# Designing a minibinder for a bacterial cyclase domain

The target is a bacterial adenylate/guanylate cyclase domain-containing protein: MGDRAWRELLGRHHALVRRQLVRFRGREIDTAGDGFLASFDGPARAIRCALAITQAVRKLGLEVRAGLHTGECEVLDGKIGGIAVHIGARVAAEAEPGEILVSSTVKDLVAGSGIQFRDRGSATLKGVPGEWRLYAVDREAV

The starting design is a 64-residue minibinder: SERITVMVLSLPGERSEDALSELMIPSLERAPEVTRGGPVPRQQLALLEEVRRELRARRARRRR

Predicted starting complex, target first:
């Protein structure tokens, strides 16, 4: 793929992601290349946003991967920071193309929401102590 | 600090590994407020240095 075609595809990718962030009241914190860091005030809405993004970008022939975590973050000038962001990024790195992975923290917080999960077992996240049980989002029940 | 749900997304592949590092670095550079435990925890500083090293290493491999 040439540079012009890639820039055009990337622009469409960004637009689709940003549309879903607005729809689900996610806050875009940072963007780097094709990657996004966003924050949500609730985990169920974050999962639904990730599902909508995954579906939307498939229309462009893209398979995003996503990682979600809920934890204590530092808030400074509208940005977020801390190890929870790092954990979220490492969870995303474990995801297969088109897959949404969540930490067990997120899965537990959305109990009763109707969101279905598949146990992905435990993983060691680079630079983070311990083993982390991860779950893939299957989809919401119809 | 606040309890926040973070979502990180990227495309798969080598190109997107840099994107993940570039998302992690600024978030790790943001220090906790003093009242939450004082200076940046040693663990967080070590993570920041590791992510920076990973990014430099990947970029160096691609330039060769």
């Amino acid at each position: 793929m040439g540079d012009r075609a890639w820039r055009e595809l990337l622009g469409r990718h960004h637009a689709l992601v940003r549309r879903q962030l607005v729809r689900f009241r996610g806050r875009e914190i940072d963007t780097a290349g094709d990657g996004f860091l966003a924050s949500f005030d609730g985990p169920a809405r974050a999962i639904r946003c990730a599902l909508a993004i995954t579906q939307a970008v498939r229309k462009l022939g893209l398979e995003v991967r996503a990682g979600l975590h809920t934890g204590e973050c530092e808030v400074l000038d509208g940005k977020i920071g801390g190890i929870a962001v790092h954990i979220g990024a490492r969870v995303a790195a474990e995801a297969e193309p088109g897959e949404i992975l969540v930490s067990s923290t997120v899965k537990d917080l959305v109990a009763g929401s109707g969101i279905q999960f598949r146990d992905r077992g435990s993983a060691t996240l680079k630079g983070v102590p311990g083993e982390w049980r991860l779950y893939a989002v299957d989809r919401e029940a119809v | 600090s606040e309890r926040i749900t973070v979502m990180v997304l990227s495309l798969p592949g080598e190109r997107s590994e840099d994107a993940l590092s570039e998302l992690m670095i600024p978030s790790l550079e943001r220090a906790p407020e003093v009242t939450r435990g004082g200076p940046v925890p040693r663990q967080q500083l070590a993570l920041l240095e590791e992510v920076r090293r990973e990014l430099r290493a990947r970029r160096a491999r691609r330039r060769r």

The binder lays a strand between two target strands, pairing with Phe36 to Phe40 on one side and Arg65 to Gly71 on the other. Its first helix runs past target Asp30 and the helix bearing target His86 and Arg90, while its second reaches toward target Lys126.

All structures here are models, so every effect on binding is a prediction rather than a measurement. Each candidate adds mutations to the running best, initially the starting design. Mutations are always in the binder.

## The strand and its neighboring helices

What happens with M7L + M24E + L47A? Binding is predicted to diminish sharply. On the binder's strand, Leu7 keeps most of methionine's pocket but misses target Ile53. In the helices, Glu24 gives up packing on target His86, Ala89 and Arg90, and Ala47 leaves target Ile83, His86 and Gly127. Lost hydrophobic packing is a likely cause, though no single mutation can be blamed.

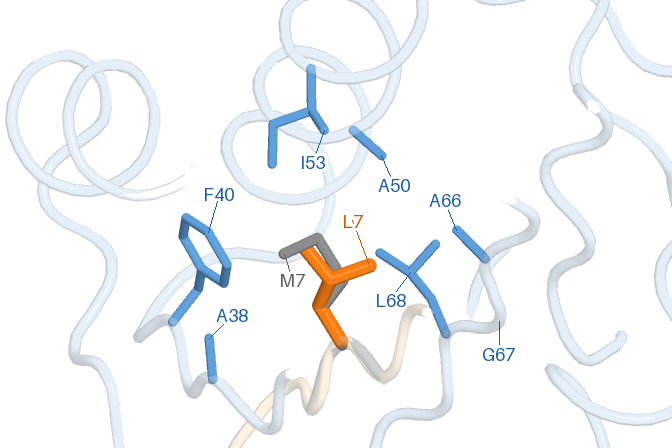
M7L beside target Phe40, Ala50, Ile53 and Leu68, with the old side chain gray, the new one orange and target residues blue. These views use one predicted model apiece and draw its polar contacts as dashes; the text counts only contacts that most of the models share.

How does E2R + E22D + R30E fare? It too is predicted to diminish binding greatly. Near the binder's N terminus, Arg2 gains a salt bridge to target Asp41 but leaves Val75. Helical position 22 only grazes the target either way. Reversing the charge at binder position 30 removes a salt bridge to target Asp30 and a hydrogen bond to the target's Ile80 backbone, plausibly the larger cost.

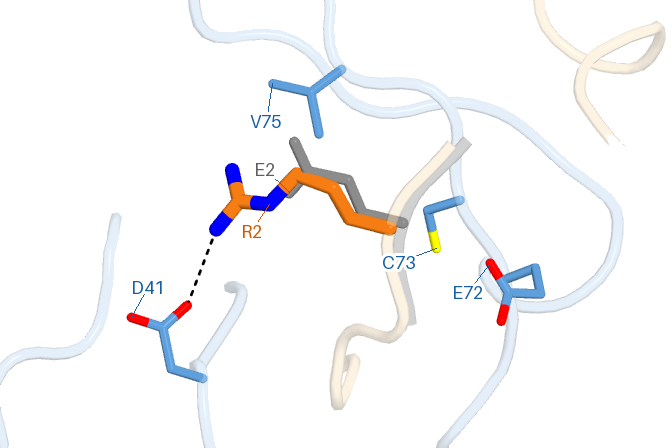
E2R with target Asp41, Glu72, Cys73 and Val75.

What about S1G + M24E? The model predicts greatly diminished binding, and the pose shifts. Binder Gly1 cannot make serine's hydrogen bond to target Glu72. Binder Glu24 leaves methionine's patch and forms a salt bridge with target Lys79, uncomfortably near the like charge of target Asp30. Both candidates containing M24E do badly, which suggests that this position needs a nonpolar side chain.

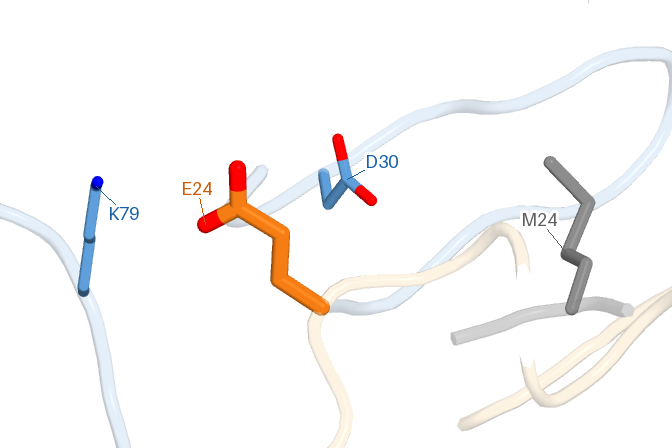
M24E with target Asp30 and Lys79, the old binder superimposed on the new pose.

## Pockets along the strand

Where does E2L + L9A + L20A lead? It is predicted to diminish binding. Binder Leu2 preserves glutamate's contacts with target Cys73 and Val75. On the strand, Ala9 keeps its backbone pairing but no longer reaches target Val17 or Ile53, and on the first helix, Ala20 loses target Ala93. The alanines probably leave space that the leucines filled.

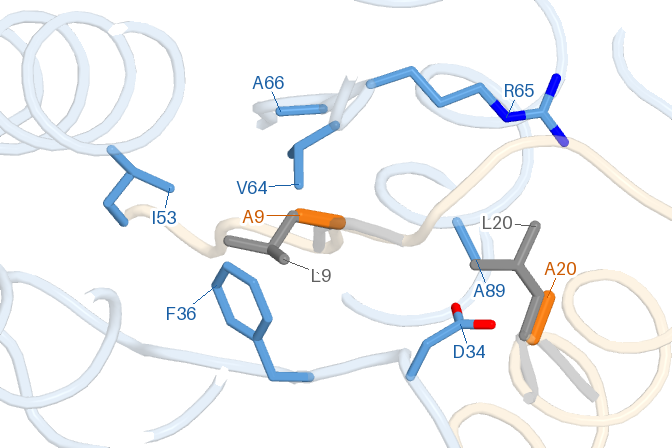
L9A and L20A with target Phe36, Ile53, Ala66 and Ala89.

And S1F + M7V + L11V? Predicted binding diminishes here as well. Binder Phe1 replaces a hydrogen bond to target Glu72 with packing on Glu72 and Glu74. Binder Val7 picks up target Ala46 but loses Ala50 and Ile53, while Val11, in the loop after the strand, loses target Trp6 and Val64. Valine seems too short for these pockets.

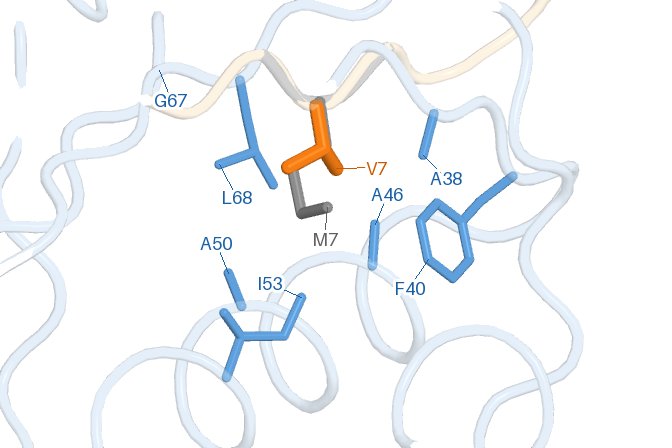
M7V among target Phe40, Ala46, Ala50, Ile53 and Leu68.

What does M7L + E33R do? Predicted binding is essentially unchanged, and the starting design remains the running best. Binder Leu7 again holds target Phe40, Ala50 and Leu68 without Ile53. Position 33, on the first helix, goes from no lasting contact to brushing target Leu76. Leucine thus appears acceptable at 7, pointing to M24E or L47A as the trouble in the first candidate.

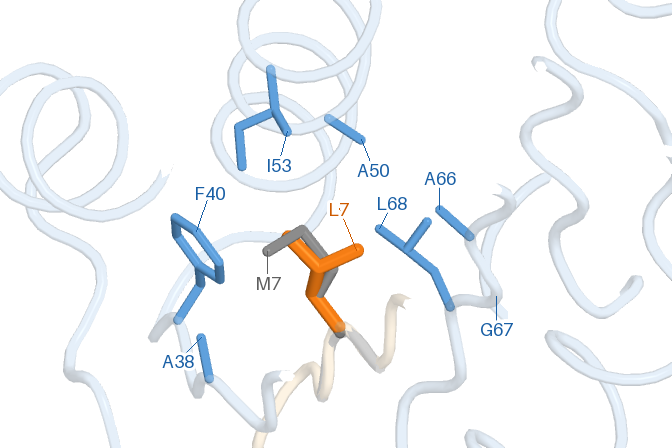
M7L within reach of target Phe40, Ala50 and Leu68.

## The first helix and nearby positions

How does the target respond to A19E + E22F + Q43H? A large drop in binding is predicted. Where alanine hardly touched, binder Glu19 packs on target Ala32 and Gly33 and hydrogen bonds to the Asp34 backbone, but also approaches that residue's negative charge. Binder Phe22 still only skims target Ala32, and His43, on the second helix, loses target Ile83. Charge repulsion may contribute.

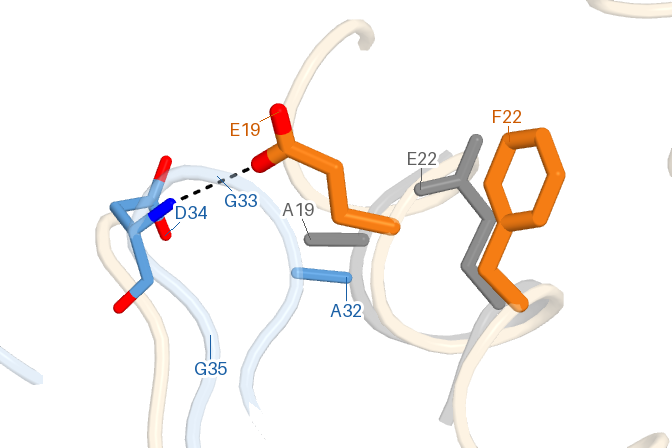
A19E and E22F near target Ala32, Gly33, Asp34 and Gly35.

What comes of E17D + A31Q + R36Q? Binding is predicted to stay about level. Binder Asp17 turns a glancing contact with target Arg65 into a salt bridge. Binder Gln31 loses alanine's faint touch on target Glu74, and loop position 36 stays uninvolved. Elsewhere, packing on target Val17 and Ile83 slips, perhaps offsetting the bridge.

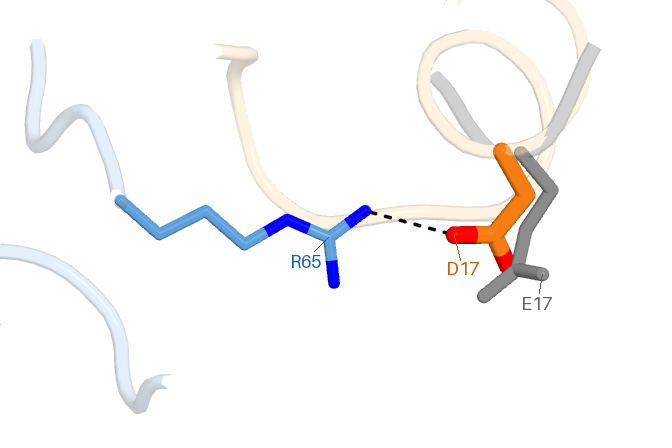
E17D beside target Arg65.

What is the effect of E2N + R30P + E33R? The combination is predicted to diminish binding severely. Binder Asn2 keeps its backbone bond to target Cys73 but loses Val75, and Arg33 makes no lasting contact. Binder Pro30 forfeits arginine's contacts with target Asp30, Lys79 and Ile80, and may also distort the helix. As with R30E, losing this arginine accompanies a large setback.

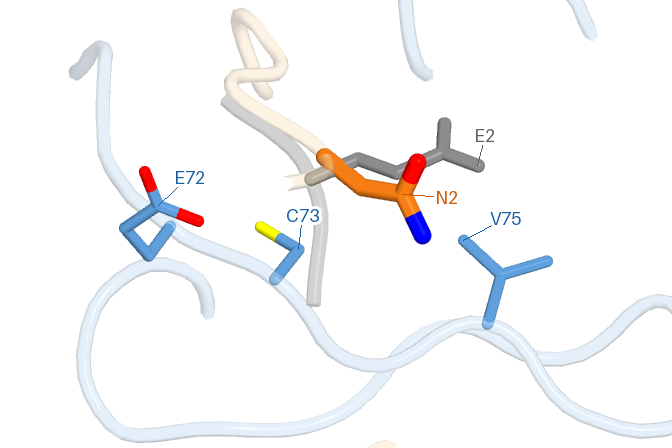
E2N with target Glu72, Cys73 and Val75.

How about S10K + L23Y? Again, predicted binding diminishes steeply. At the end of the binder's strand, Lys10 trades serine's side-chain hydrogen bond to target Arg65 for packing against that positive residue. Binder Leu23 nestled against target Asp30, Thr31, Ala32, Gly35 and Phe36, whereas tyrosine retains only Ala32. The ring may be too bulky, and neighboring binder bonds to target Asp34 disappear too.

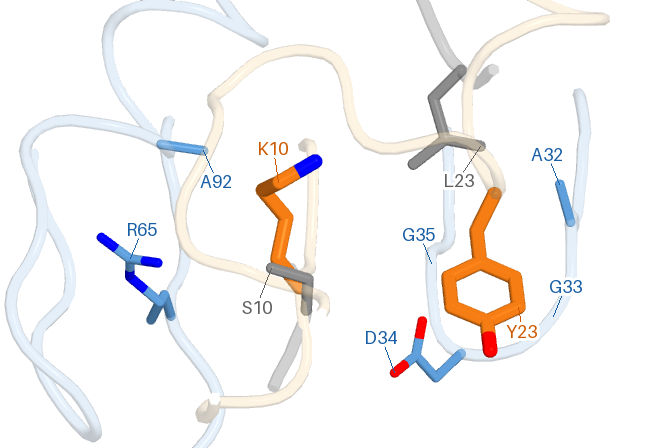
L23Y and S10K with target Ala32, Asp34, Gly35 and Arg65, the old binder superimposed on the new pose.

What follows from L9Y + L20V? This pair is predicted to diminish binding. Binder Tyr9 adds target Val64 and a hydrogen bond to His13, but loses Ala66, and nearby Met7 loses target Ile53. Binder Val20 falls short of target Ala93 and merely brushes Ala89. Crowding at 9 or underfilling at 20 could outweigh the new contacts.

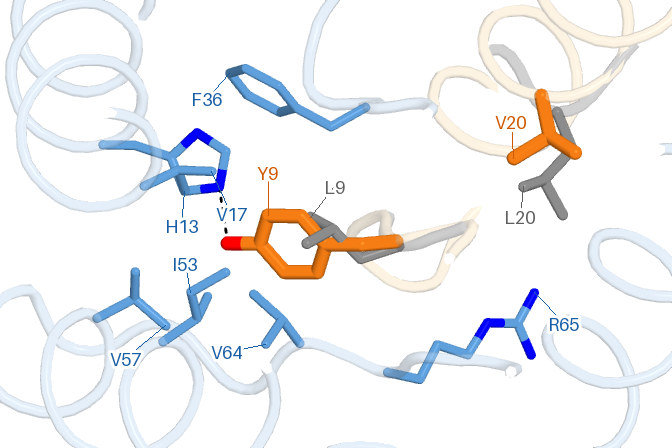
L9Y and L20V with target His13, Val17, Phe36, Ile53 and Val64.

How does P12M + R15Y + L20W compare? Binding is predicted to diminish substantially. In the binder's loop, Met12 abandons proline's packing on target Pro97, and in the helix, Tyr15 loses arginine's contact with target Trp6. Binder Trp20 rests on target Ala89 instead of Ala93. Bonds to target Arg65 and Asp34 also vanish, suggesting that the whole turn sits less well.

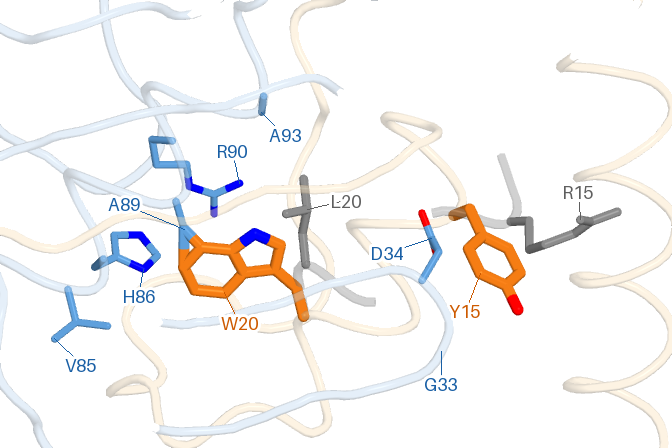
L20W and R15Y with target Gly33, Asp34, Ala89 and Ala93.

## The rim of the interface

What does P26R + Q43R bring? It is predicted to boost binding and becomes the running best. Binder Pro26 scarcely met target Asp30, but arginine forms a salt bridge with it and a hydrogen bond to the target's Thr31 backbone. Binder Arg43 touches target Ile83 less than glutamine did. Position 26 is therefore the likelier source of the gain, pairing opposite charges and removing a proline from a helix.

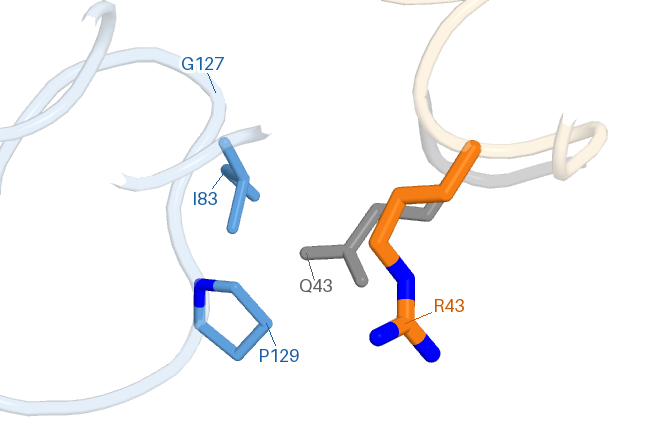
Q43R near target Ile83, Gly127 and Pro129.

What happens on adding I4R + R15E + P32A? Predicted binding gets a boost, and these mutations are carried forward too. On the binder's strand, Arg4 keeps isoleucine's backbone bond to target Gly71 and packing on Cys73, but loses Ser39 and Val75. Binder positions 15 and 32 have no lasting contact before or after. These contacts do not explain the gain, though alanine may steady the helix, where binder Ser27 now hydrogen bonds to the target's Gly82 backbone.

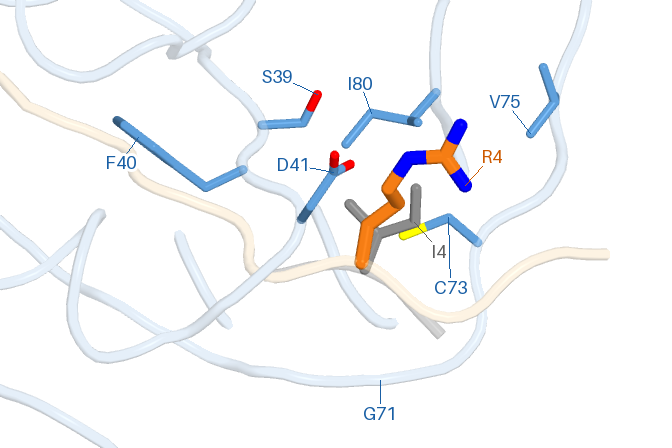
I4R with target Ser39, Asp41, Gly71, Cys73 and Val75.

What about G38S + R63A? No real change in binding is predicted, so neither is kept. Binder position 38, in a loop, and position 63, at the end of the second helix, make no steady target contact with either side chain.

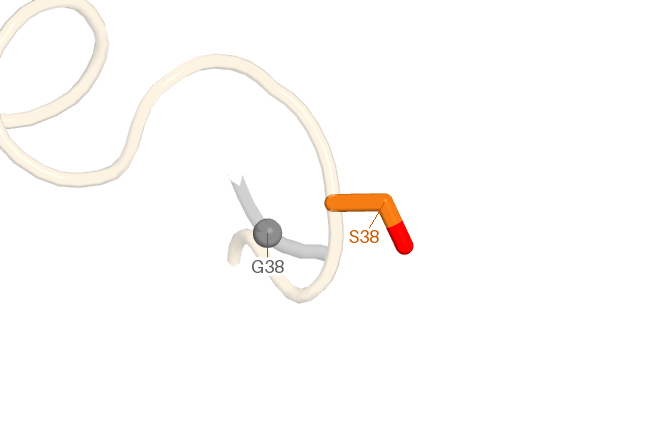
G38S, with no target residue close enough to be drawn.

And E2P + P41G + R63A? The model predicts a boost in binding, making this the running best. Binder Pro2 keeps glutamate's backbone bond to target Cys73 and packing on Val75, while positions 41 and 63 stay clear of the target. Elsewhere, binder Arg30 and Thr35 gain packing on target Leu76 and Glu74, respectively, and Ser1 loses its bond to target Glu72. Subtle reshaping may be responsible, but the mutated residues' contacts show no cause.

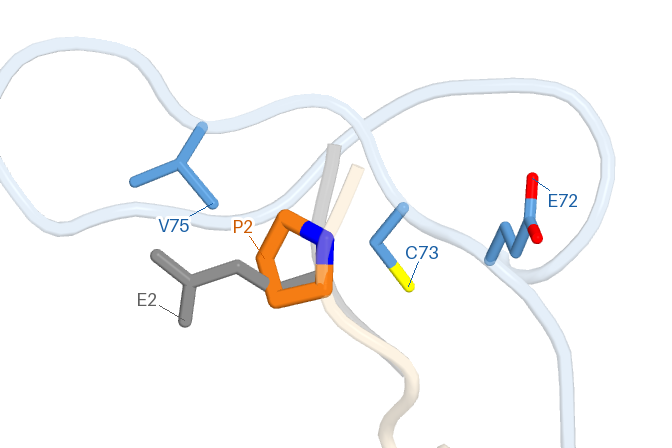
E2P with target Glu72, Cys73 and Val75.

## Around target His86

How does R4M + Q44M + L47K fare? Predicted binding holds roughly steady, and the running best stands. Binder Met4 reproduces arginine's contacts with target Gly71 and Cys73. On the second helix, Met44 packs on target Ile83, which glutamine only grazed. Binder Lys47 keeps target His86, adds Ile83 and hydrogen bonds to the Gly127 backbone, so its long carbon chain can apparently stand in for leucine.

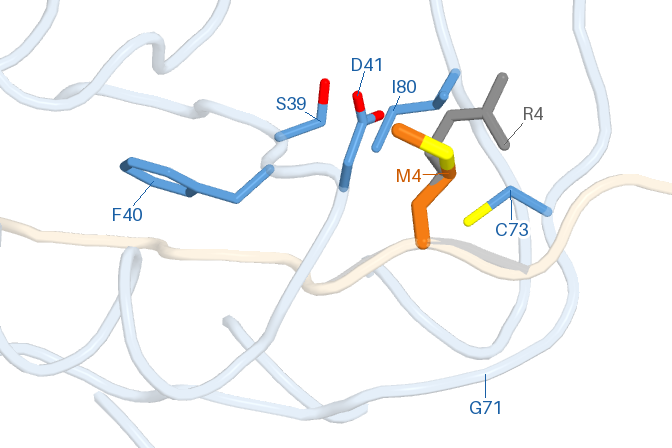
R4M with target Ser39, Gly71, Cys73 and Ile80.

What results from P2V + L47E + V51I? These mutations are predicted to diminish binding. Binder Val2 matches proline's contacts, and Ile51 firms up valine's light touch on target His86. Binder Glu47 keeps His86 and forms a salt bridge to target Arg90, but leaves Gly127. The contacts give no clear explanation, although lost proline rigidity or the cost of partly burying a carboxylate could matter.

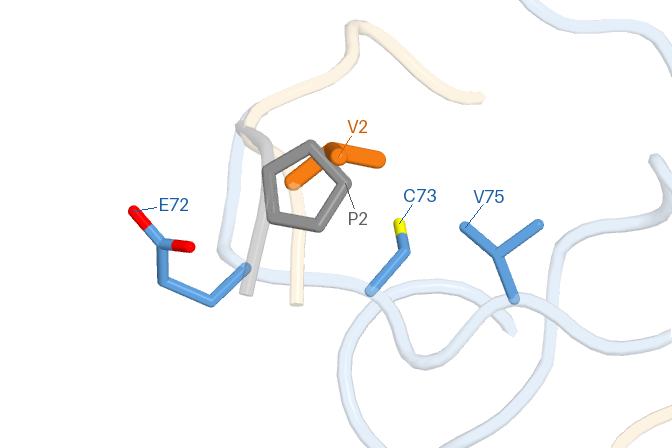
P2V with target Glu72, Cys73 and Val75.

What does L20Y + S27N + E50Q do? It is predicted to diminish binding heavily. Binder Tyr20 keeps target Ala93 and adds hydrogen bonds to the Ala89 and Arg90 backbone. Binder Asn27 retains serine's contacts with target Gly82 and Val85 and adds Gly81, while position 50 remains peripheral. These gains do not explain the outcome, but bulkier residues may displace the binder, whose strand loses contacts with target Cys73, Ala84 and Arg65.

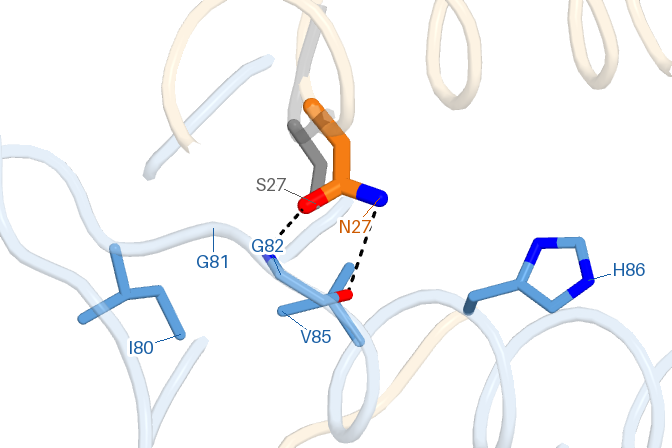
S27N with target Gly81, Gly82 and Val85.

## What this target wants

The best design overall carries E2P + I4R + R15E + P26R + P32A + P41G + Q43R + R63A. It is predicted to bind far better than the start, with a confidently modelled interface.

Its sequence is: SPRRTVMVLSLPGEESEDALSELMIRSLERAAEVTRGGPVGRRQLALLEEVRRELRARRARRAR

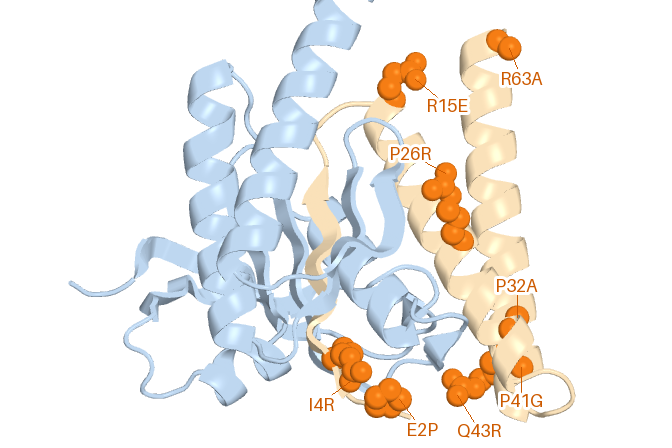
The whole final complex, with the target pale blue, the binder pale orange and side chains that differ from the start as orange spheres.

The predictions favor a binder strand paired along both edges, with hydrophobic side chains sized to their pockets: methionine or leucine at 7 against target Phe40, Ala50 and Leu68, leucine at 9 against target Val17 and Ile53, and leucine at 11 against target Leu62 and Val64. Binder Val6 and Val8 pack on the opposite face, though neither was varied.

On the first helix, they favor Leu20 against target Ala93, Leu23 beside target Phe36, Met24 against target His86 and Ala89, and a small Ser27 by target Gly82. Arginines at binder positions 26 and 30 suit target Asp30. On the second helix, leucine or lysine at 47 suits target His86. Binder position 4 accepts arginine or methionine, and replacing the prolines at 26, 32 and 41 accompanies predicted gains.

The predictions discourage shrinking the hydrophobic anchors, placing aromatic rings at binder positions 9, 20 or 23, introducing glutamate at 19, 24 or 47, and removing Arg30. Because mutations came in groups, these preferences are inferences, but together they suggest that an extra salt bridge or hydrogen bond seldom makes up for a poorer fit.